The target is antibiotic biosynthesis monooxygenase from Citrobacter.

Target sequence: MENTQLLVIAHYYSRQGMGDKVNEELRLLAQASRQEPENIAYEFFRSTEDGDRFVIIETYRCEQGLEIHRQTEHFQRIGVGIINPLLERKEVKSFLTHADAPRS

Starting nanobody (VHH), numbered sequentially along the chain: QVQLVESGGALVQPGGSLRLSCAASGFSVSDYDMSWYRQAPGKEREWVAAIAKKRGFKSYEDSVKGRFTISRDDARNTVYLQMNSLKPEDTAVYYCARLDNNGYSLRVYWGQGTQVTVSS

Predicted complex (target, then binder):
């Protein structure tokens, strides 16, 4: 059985002028998200051309990792309670991937 | 049909208090993230406060924290914004909003707004 992971790419479109606040909250959310047992990576990037735009790249050990992430206290408090009201739009896509495992 | 009707906006002196109401129909307010926004003349609409669906976690924009309280009455299907220690800078049209977040996208449904004016 191949080693299947979940890749998540989220585009956040902050309301105009909210990019600094969203950036601050994303730092806190990323720090907490990296402590989740299913999280492999949580990275976010701010557009150099539009300071209100962000991309978040998340990797989870299993297909259920994103739903588990969404049920966490830190996601509900920071992601839902603070970040979402600061966004004009978001788009989240997920992909099943196969990690390159060491041959054993 | 989804409808959000704000009320309670008024003219008030600095330091005063108001309670805004957002009567919802076509859905239960406990099933969605609900928020208040405001828009002063010539400015962008800005977020003020939010209450998360179900568990009711509350959050506030920094300038209103400690002065404003968001709450929800599920039996009346109504969201409230209690505004205390009002300042002239709080003058705006206040909008109730429902945030549809399905984990993959976000849509915002707006009410018609209610005018709050803080002036001597």
């Amino acid at each position: 059985m191949e080693n299947t992971q979940l890749l998540v790419i989220a585009h956040y479109y902050s309301r105009q002028g909210m990019g600094d606040k969203v950036n601050e909250e994303l730092r806190l959310l990323a720090q907490a998200s990296r402590q989740e047992p299913e999280n492999i990576a949580y990275e976010f990037f701010r557009s150099t051309e539009d300071g209100d735009r962000f991309v978040i790249i998340e990797t989870y050990r299993c297909e259920q990792g994103l739903e588990i992430h969404r049920q966490t206290e830190h996601f509900q408090r920071i992601g839902v309670g603070i970040i979402n009201p600061l966004l004009e739009r978001k788009e989240v896509k997920s992909f099943l991937t196969h990690a390159d495992a060491p041959r054993s | 049909q989804v409808q959000l009707v704000e009320s309670g906006g008024a003219l008030v002196q600095p330091g005063g208090s108001l309670r805004l109401s957002c009567a919802a129909s076509g859905f239960s307010v406990s099933d969605y993230d609900m928020s208040w926004y405001r828009q002063a003349p010539g400015k962008e609409r800005e977020w003020v406060a939010a209450i998360a669906k179900k568990r009711g976690f509350k959050s506030y924009e920094d300038s209103v924290k400690g002065r404003f309280t968001i709450s929800r009455d599920d039996a009346r299907n109504t969201v409230y914004l209690q505004m205390n220690s009002l300042k002239p800078e709080d003058t705006a049209v206040y909008y109730c909003a429902r945030l549809d977040n399905n984990g993959y996208s976000l849509r915002v449904y707006w009410g018609q707004g209610t005018q709050v004016t803080v002036s001597s």

Every structure and every change in binding below is a computed prediction, with nothing measured.

## Round 1: K54I

The K54I variant is predicted to gain affinity over the starting design. Lys54, in the binder's CDR2, has no lasting contact with the target, whereas Ile54 rests against target Gln76. Its neighbours engage too: Arg55 reaches target Glu73, and Phe57 picks up Glu73 and Gln76. A compact hydrophobic side chain probably settles on this helix more readily than a flexible lysine. The mutation is carried forward.

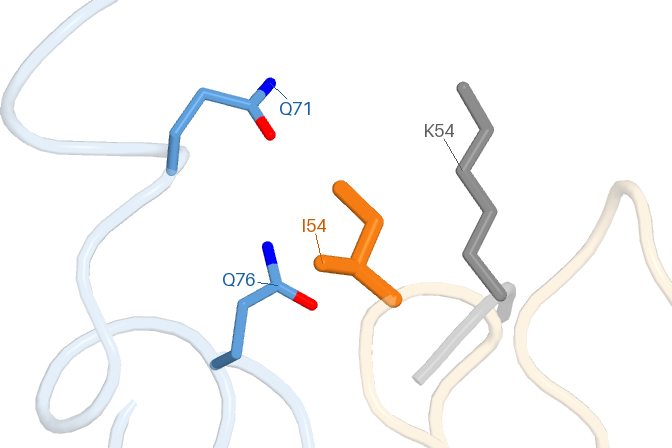
K54I near target Gln71 and Gln76, with the old side chain in gray overlaid on the new pose, the new one in orange and target residues in blue. Dashes in these pictures mark polar contacts in a single prediction; the text counts only contacts that most of the models share.

## Round 2: S35L

S35L is likely to be very detrimental to binding, relative to the best design so far. Ser35 in CDR1 only grazes target Pro85, and with leucine there the binder cannot be placed on the target with confidence. There may be too little room for a larger side chain, though that is a guess without a reliable structure. Ser35 stays.

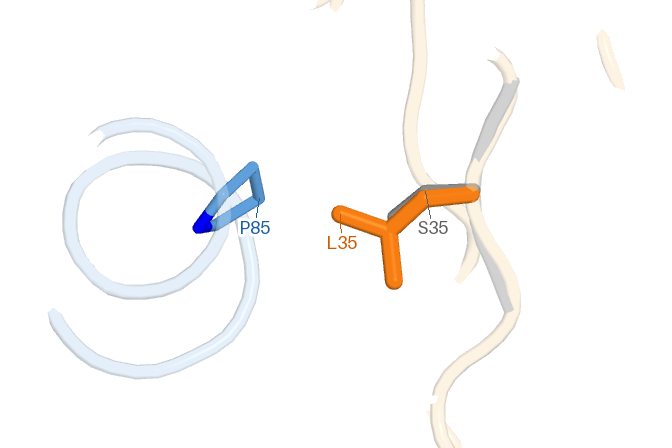
S35L beside target Pro85, with the variant overlaid on the earlier design's pose.

## Round 3: I54L

I54L is expected to make the binder neither tighter nor looser than the best design so far. Leucine lies against target Gln76 just as isoleucine does, which suggests that this CDR2 position is indifferent to where the side chain branches. The design keeps Ile54.

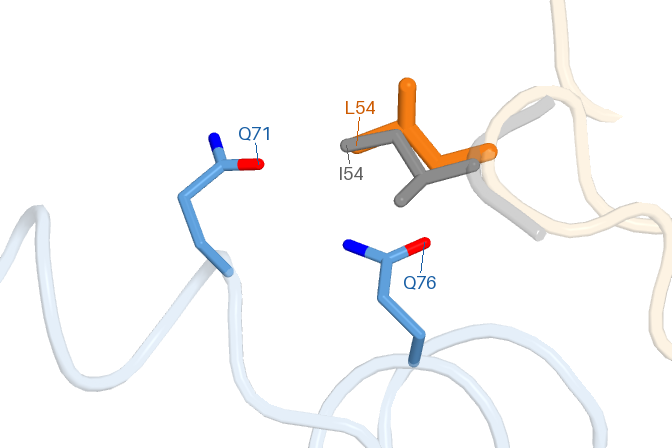
I54L with target Gln71 and Gln76.

## Round 4: N101D

If the binder acquires N101D, the complex is predicted to be far more stable. Asn101 in CDR3 hydrogen-bonds to target Lys90. Asp101 forms salt bridges with target Lys90 and Arg70, a hydrogen bond to Asn84, and another from its backbone to Arg70. Elsewhere, binder Tyr37 gains packing against target Pro85, while binder Tyr104 loses its packing against Val92.

Aspartate has nearly the shape of asparagine, so the gain plausibly comes from placing a negative charge between two positive side chains. N101D joins K54I in the best design so far.

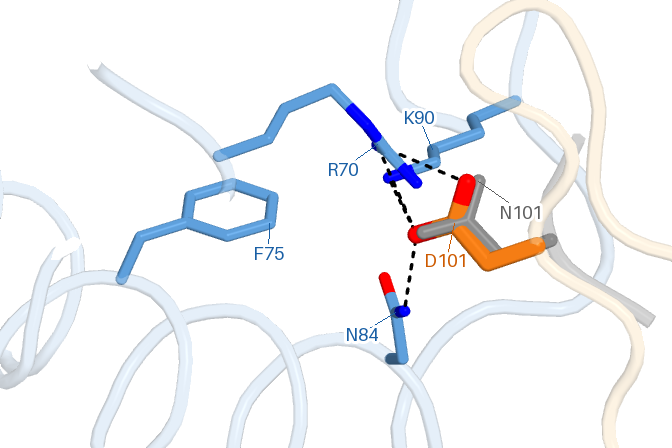
N101D among target Arg70, Phe75, Asn84 and Lys90.

## Round 5: D33S

The D33S variant is predicted to lose a great deal of affinity. Asp33 in CDR1 sits against target Val80, which the shorter serine hardly reaches. Binder Asp101 also loses its salt bridge and backbone hydrogen bond to target Arg70, which bonds to the backbone of binder Gly103 instead. The damage may therefore extend into CDR3. Asp33 is retained.

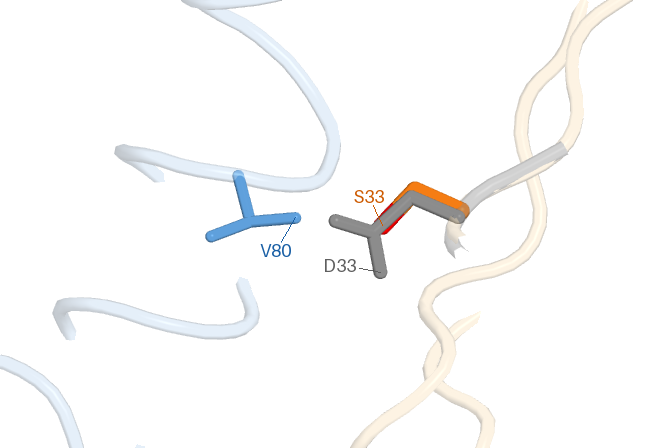
D33S next to target Val80.

## Round 6: L99H

L99H is likely detrimental to binding, compared with the best design so far. Leu99 in CDR3 covers target Asn84 and Pro85, while histidine only brushes Pro85. Binder Tyr104 regains its packing on target Val92, but binder Asp101 loses its backbone bond to Arg70. A flat, polar ring probably fits the nonpolar proline less well than leucine, so Leu99 stays.

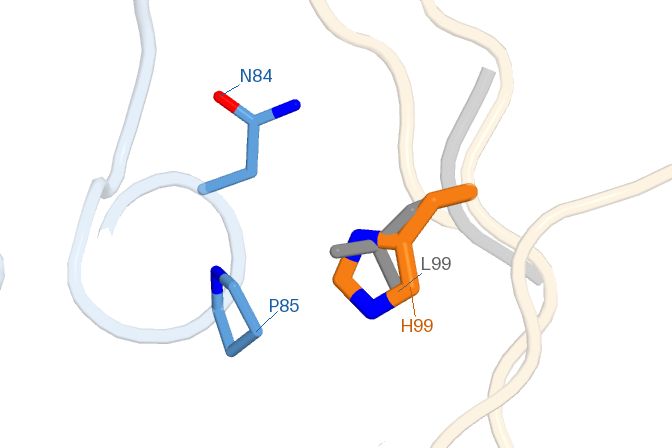
L99H with target Asn84 and Pro85.

## Round 7: R55T

R55T is expected to make the nanobody a looser binder. Arg55 in CDR2 lies along target Glu73, and threonine finds no steady partner. Binder Phe57 also comes away from target Glu73 and Gln76, while CDR3 contacts shift. Arginine's reach probably matters here, and its charge may suit the glutamate, although no salt bridge is modelled. The mutation is dropped.

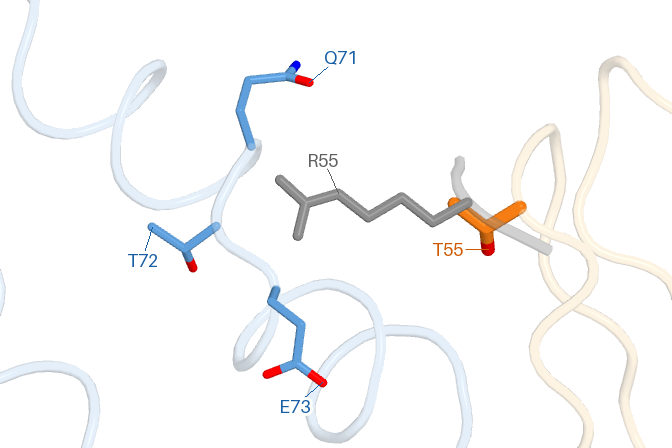
R55T near target Gln71, Thr72 and Glu73.

## Round 8: D33P

With D33P in the binder, the modelled complex is much less stable. Proline still contacts target Val80, as aspartate does, and binder Tyr104 even gains packing on Val92, so the contacts don't explain the result. Proline removes a charge and constrains the CDR1 backbone, and either could matter. The design keeps Asp33.

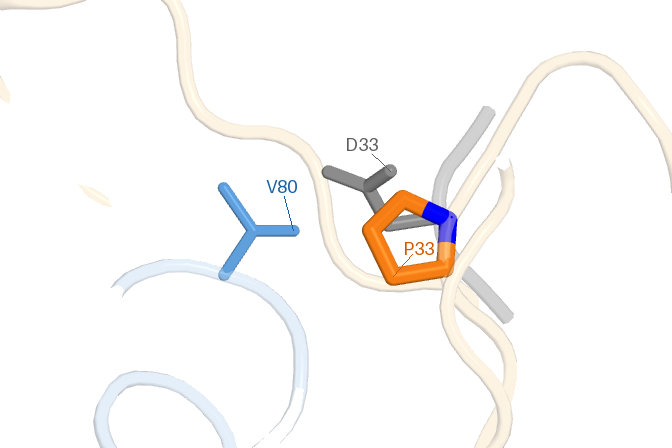
D33P beside target Val80.

## Round 9: F57I

The F57I variant is predicted to lose affinity for the target. Phe57 in CDR2 spans target Glu73, Gln76 and Arg77. Isoleucine holds on to Gln76 and Arg77 but misses Glu73, and a new contact between binder Ala50 and target Gly81 does not compensate. The broad ring seems better at covering neighbouring turns of the helix, and it stays.

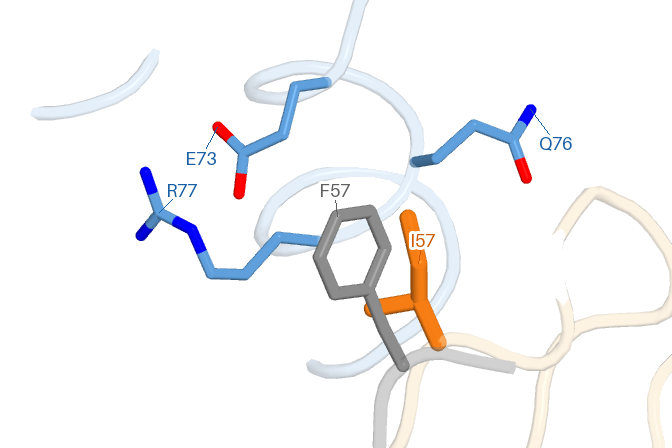
F57I with target Glu73, Gln76 and Arg77.

## Round 10: D33K

D33K is likely to harm binding severely. Where Asp33 rests on target Val80, the lysine variant yields no trustworthy arrangement of the complex, so its contacts cannot be read. Serine, proline and lysine all fare badly here, which hints that aspartate's charge or shape matters beyond the contact with Val80. Asp33 remains.

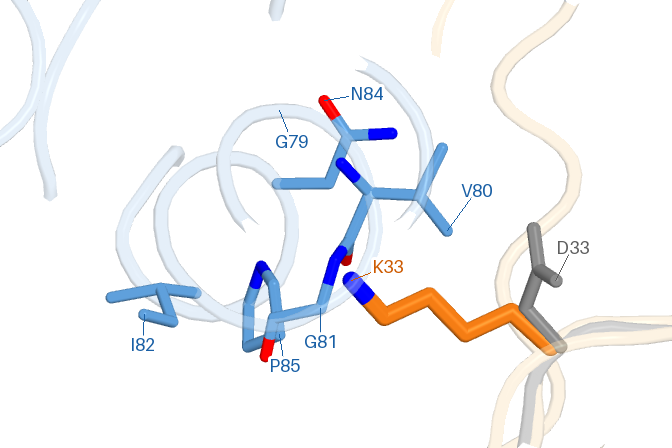
D33K overlaid on the earlier design's pose, near target Val80, Gly81, Asn84 and Pro85.

## Round 11: Y104F

Y104F likely leaves the binder neither tighter nor looser than the best design so far. Tyr104 in CDR3 makes a backbone-to-backbone hydrogen bond with Val92, on a target strand, and phenylalanine preserves it. That bond does not involve the hydroxyl, which is presumably why removing it matters little. Tyr104 is kept.

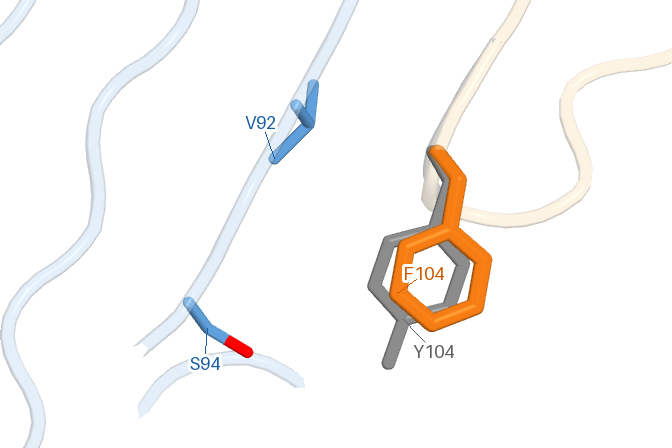
Y104F alongside target Val92 and Ser94.

## Round 12: F57N

If the binder takes on F57N, the complex is expected to be less stable. Asparagine sustains none of the ring's contacts with target Glu73, Gln76 and Arg77, and binder Arg55 loses Glu73 as well. Together with F57I, this suggests that position 57 needs a large packing surface, and together with R55T, that the two CDR2 residues support each other. Phe57 stays.

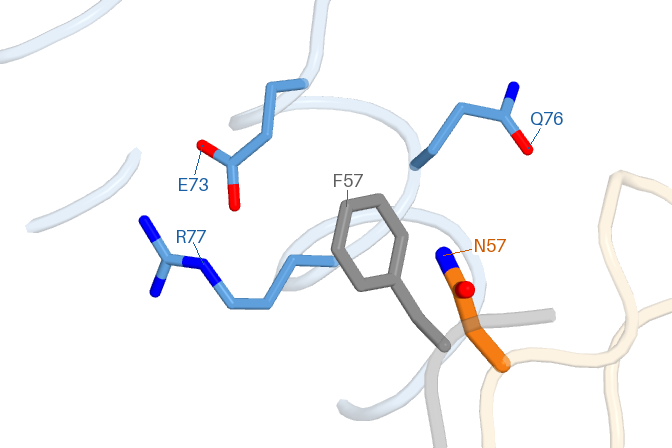
F57N with target Glu73, Gln76 and Arg77.

## Round 13: A52Y

The A52Y variant is predicted to suffer a large loss of affinity. Ala52 in CDR2 makes only glancing contact with target Gln76 and Val80. Tyrosine presses on Val80 and Gly81 and hydrogen-bonds to the Gly81 backbone, and some contacts appear elsewhere. However, binder Asp33 loses target Val80, Phe57 loses Glu73, and Leu99 loses Asn84. The bulky ring appears to make its contacts by displacing more valuable ones, and the mutation is dropped.

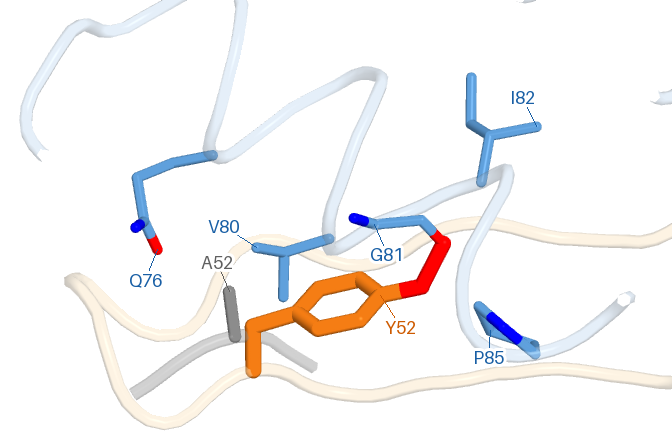
A52Y among target Gln76, Val80, Gly81, Ile82 and Pro85.

## Round 14: A52T

A52T is likely beneficial for binding, relative to the best design so far. Threonine turns alanine's light touch on target Val80 into proper packing, with no contacts lost elsewhere. It probably fills a small gap beside the valine that tyrosine overfills. A52T is carried forward with K54I and N101D.

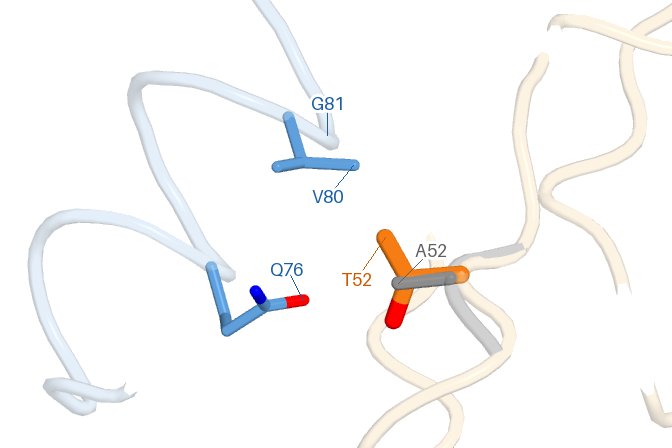
A52T with target Gln76, Val80 and Gly81.

## Round 15: S59T

S59T is expected to leave binding about as tight as before. Ser59 in CDR2 hydrogen-bonds to the backbone of target Gly81. Threonine keeps that bond and adds packing against Gly81 and Ile82, to no clear benefit, so the shared hydroxyl may be what counts. The design keeps Ser59.

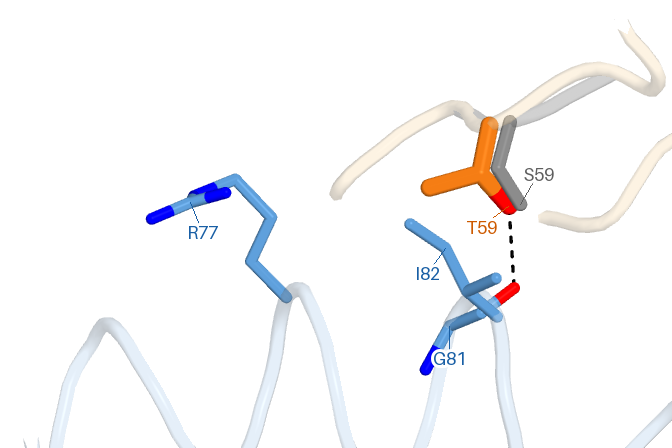
S59T near target Arg77, Gly81 and Ile82.

## Round 16: Y104F

With Y104F added to the design that now carries Thr52, the complex is predicted to be about as stable as before. Binder Tyr104 here both packs against target Val92 and shares a backbone hydrogen bond with it. Phenylalanine keeps only the bond, again suggesting that the backbone pairing matters more than the hydroxyl. The mutation is not adopted.

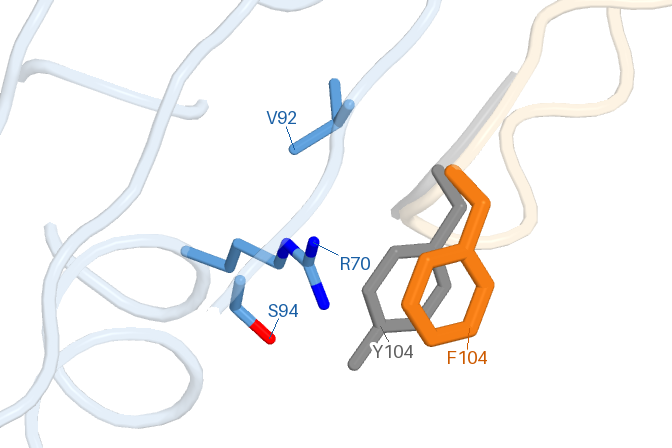
Y104F with target Arg70, Val92 and Ser94.

## The resulting design

The best design overall carries A52T, K54I and N101D. It is predicted to bind far better than the starting nanobody, and its interface is modelled with confidence.

Final sequence: QVQLVESGGALVQPGGSLRLSCAASGFSVSDYDMSWYRQAPGKEREWVAAITKIRGFKSYEDSVKGRFTISRDDARNTVYLQMNSLKPEDTAVYYCARLDDNGYSLRVYWGQGTQVTVSS

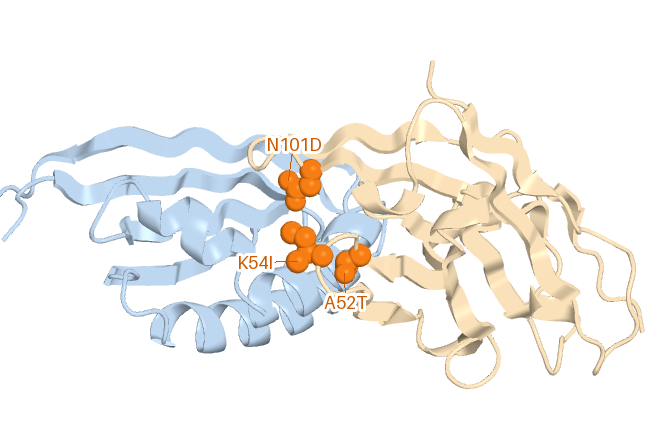
The whole final complex, with the target in pale blue, the binder in pale orange and the side chains from A52T, K54I and N101D as orange spheres.

## What this target wants from a binder

The predictions favor a negative charge at binder position 101, the source of the largest gain. In the final design, Asp101 pairs with target Lys90 and hydrogen-bonds to Asn84, although its earlier salt bridge to Arg70 is no longer seen. Nearby, aliphatic Leu99 suits target Asn84 and Pro85 better than histidine does.

Along the target's helical surface from Glu73 to Val80, the predictions favor CDR2 side chains matched to the space: a modest threonine at 52, isoleucine or leucine at 54, a long arginine at 55 and an aromatic ring at 57. Serine and threonine serve about equally at 59, as do tyrosine and phenylalanine at 104 in CDR3, each preserving a hydrogen bond to the target's backbone. Binder framework residues Tyr37, Glu44, Trp47 and Trp110 also touch the target, as does Leu106 in CDR3, but their preferences are untested.

The predictions argue against shortening binder Arg55 or Phe57, and most strongly against replacing Asp33 or adding bulk with leucine at 35 or tyrosine at 52. They favor filling a gap only as far as the surrounding contacts can stay in place.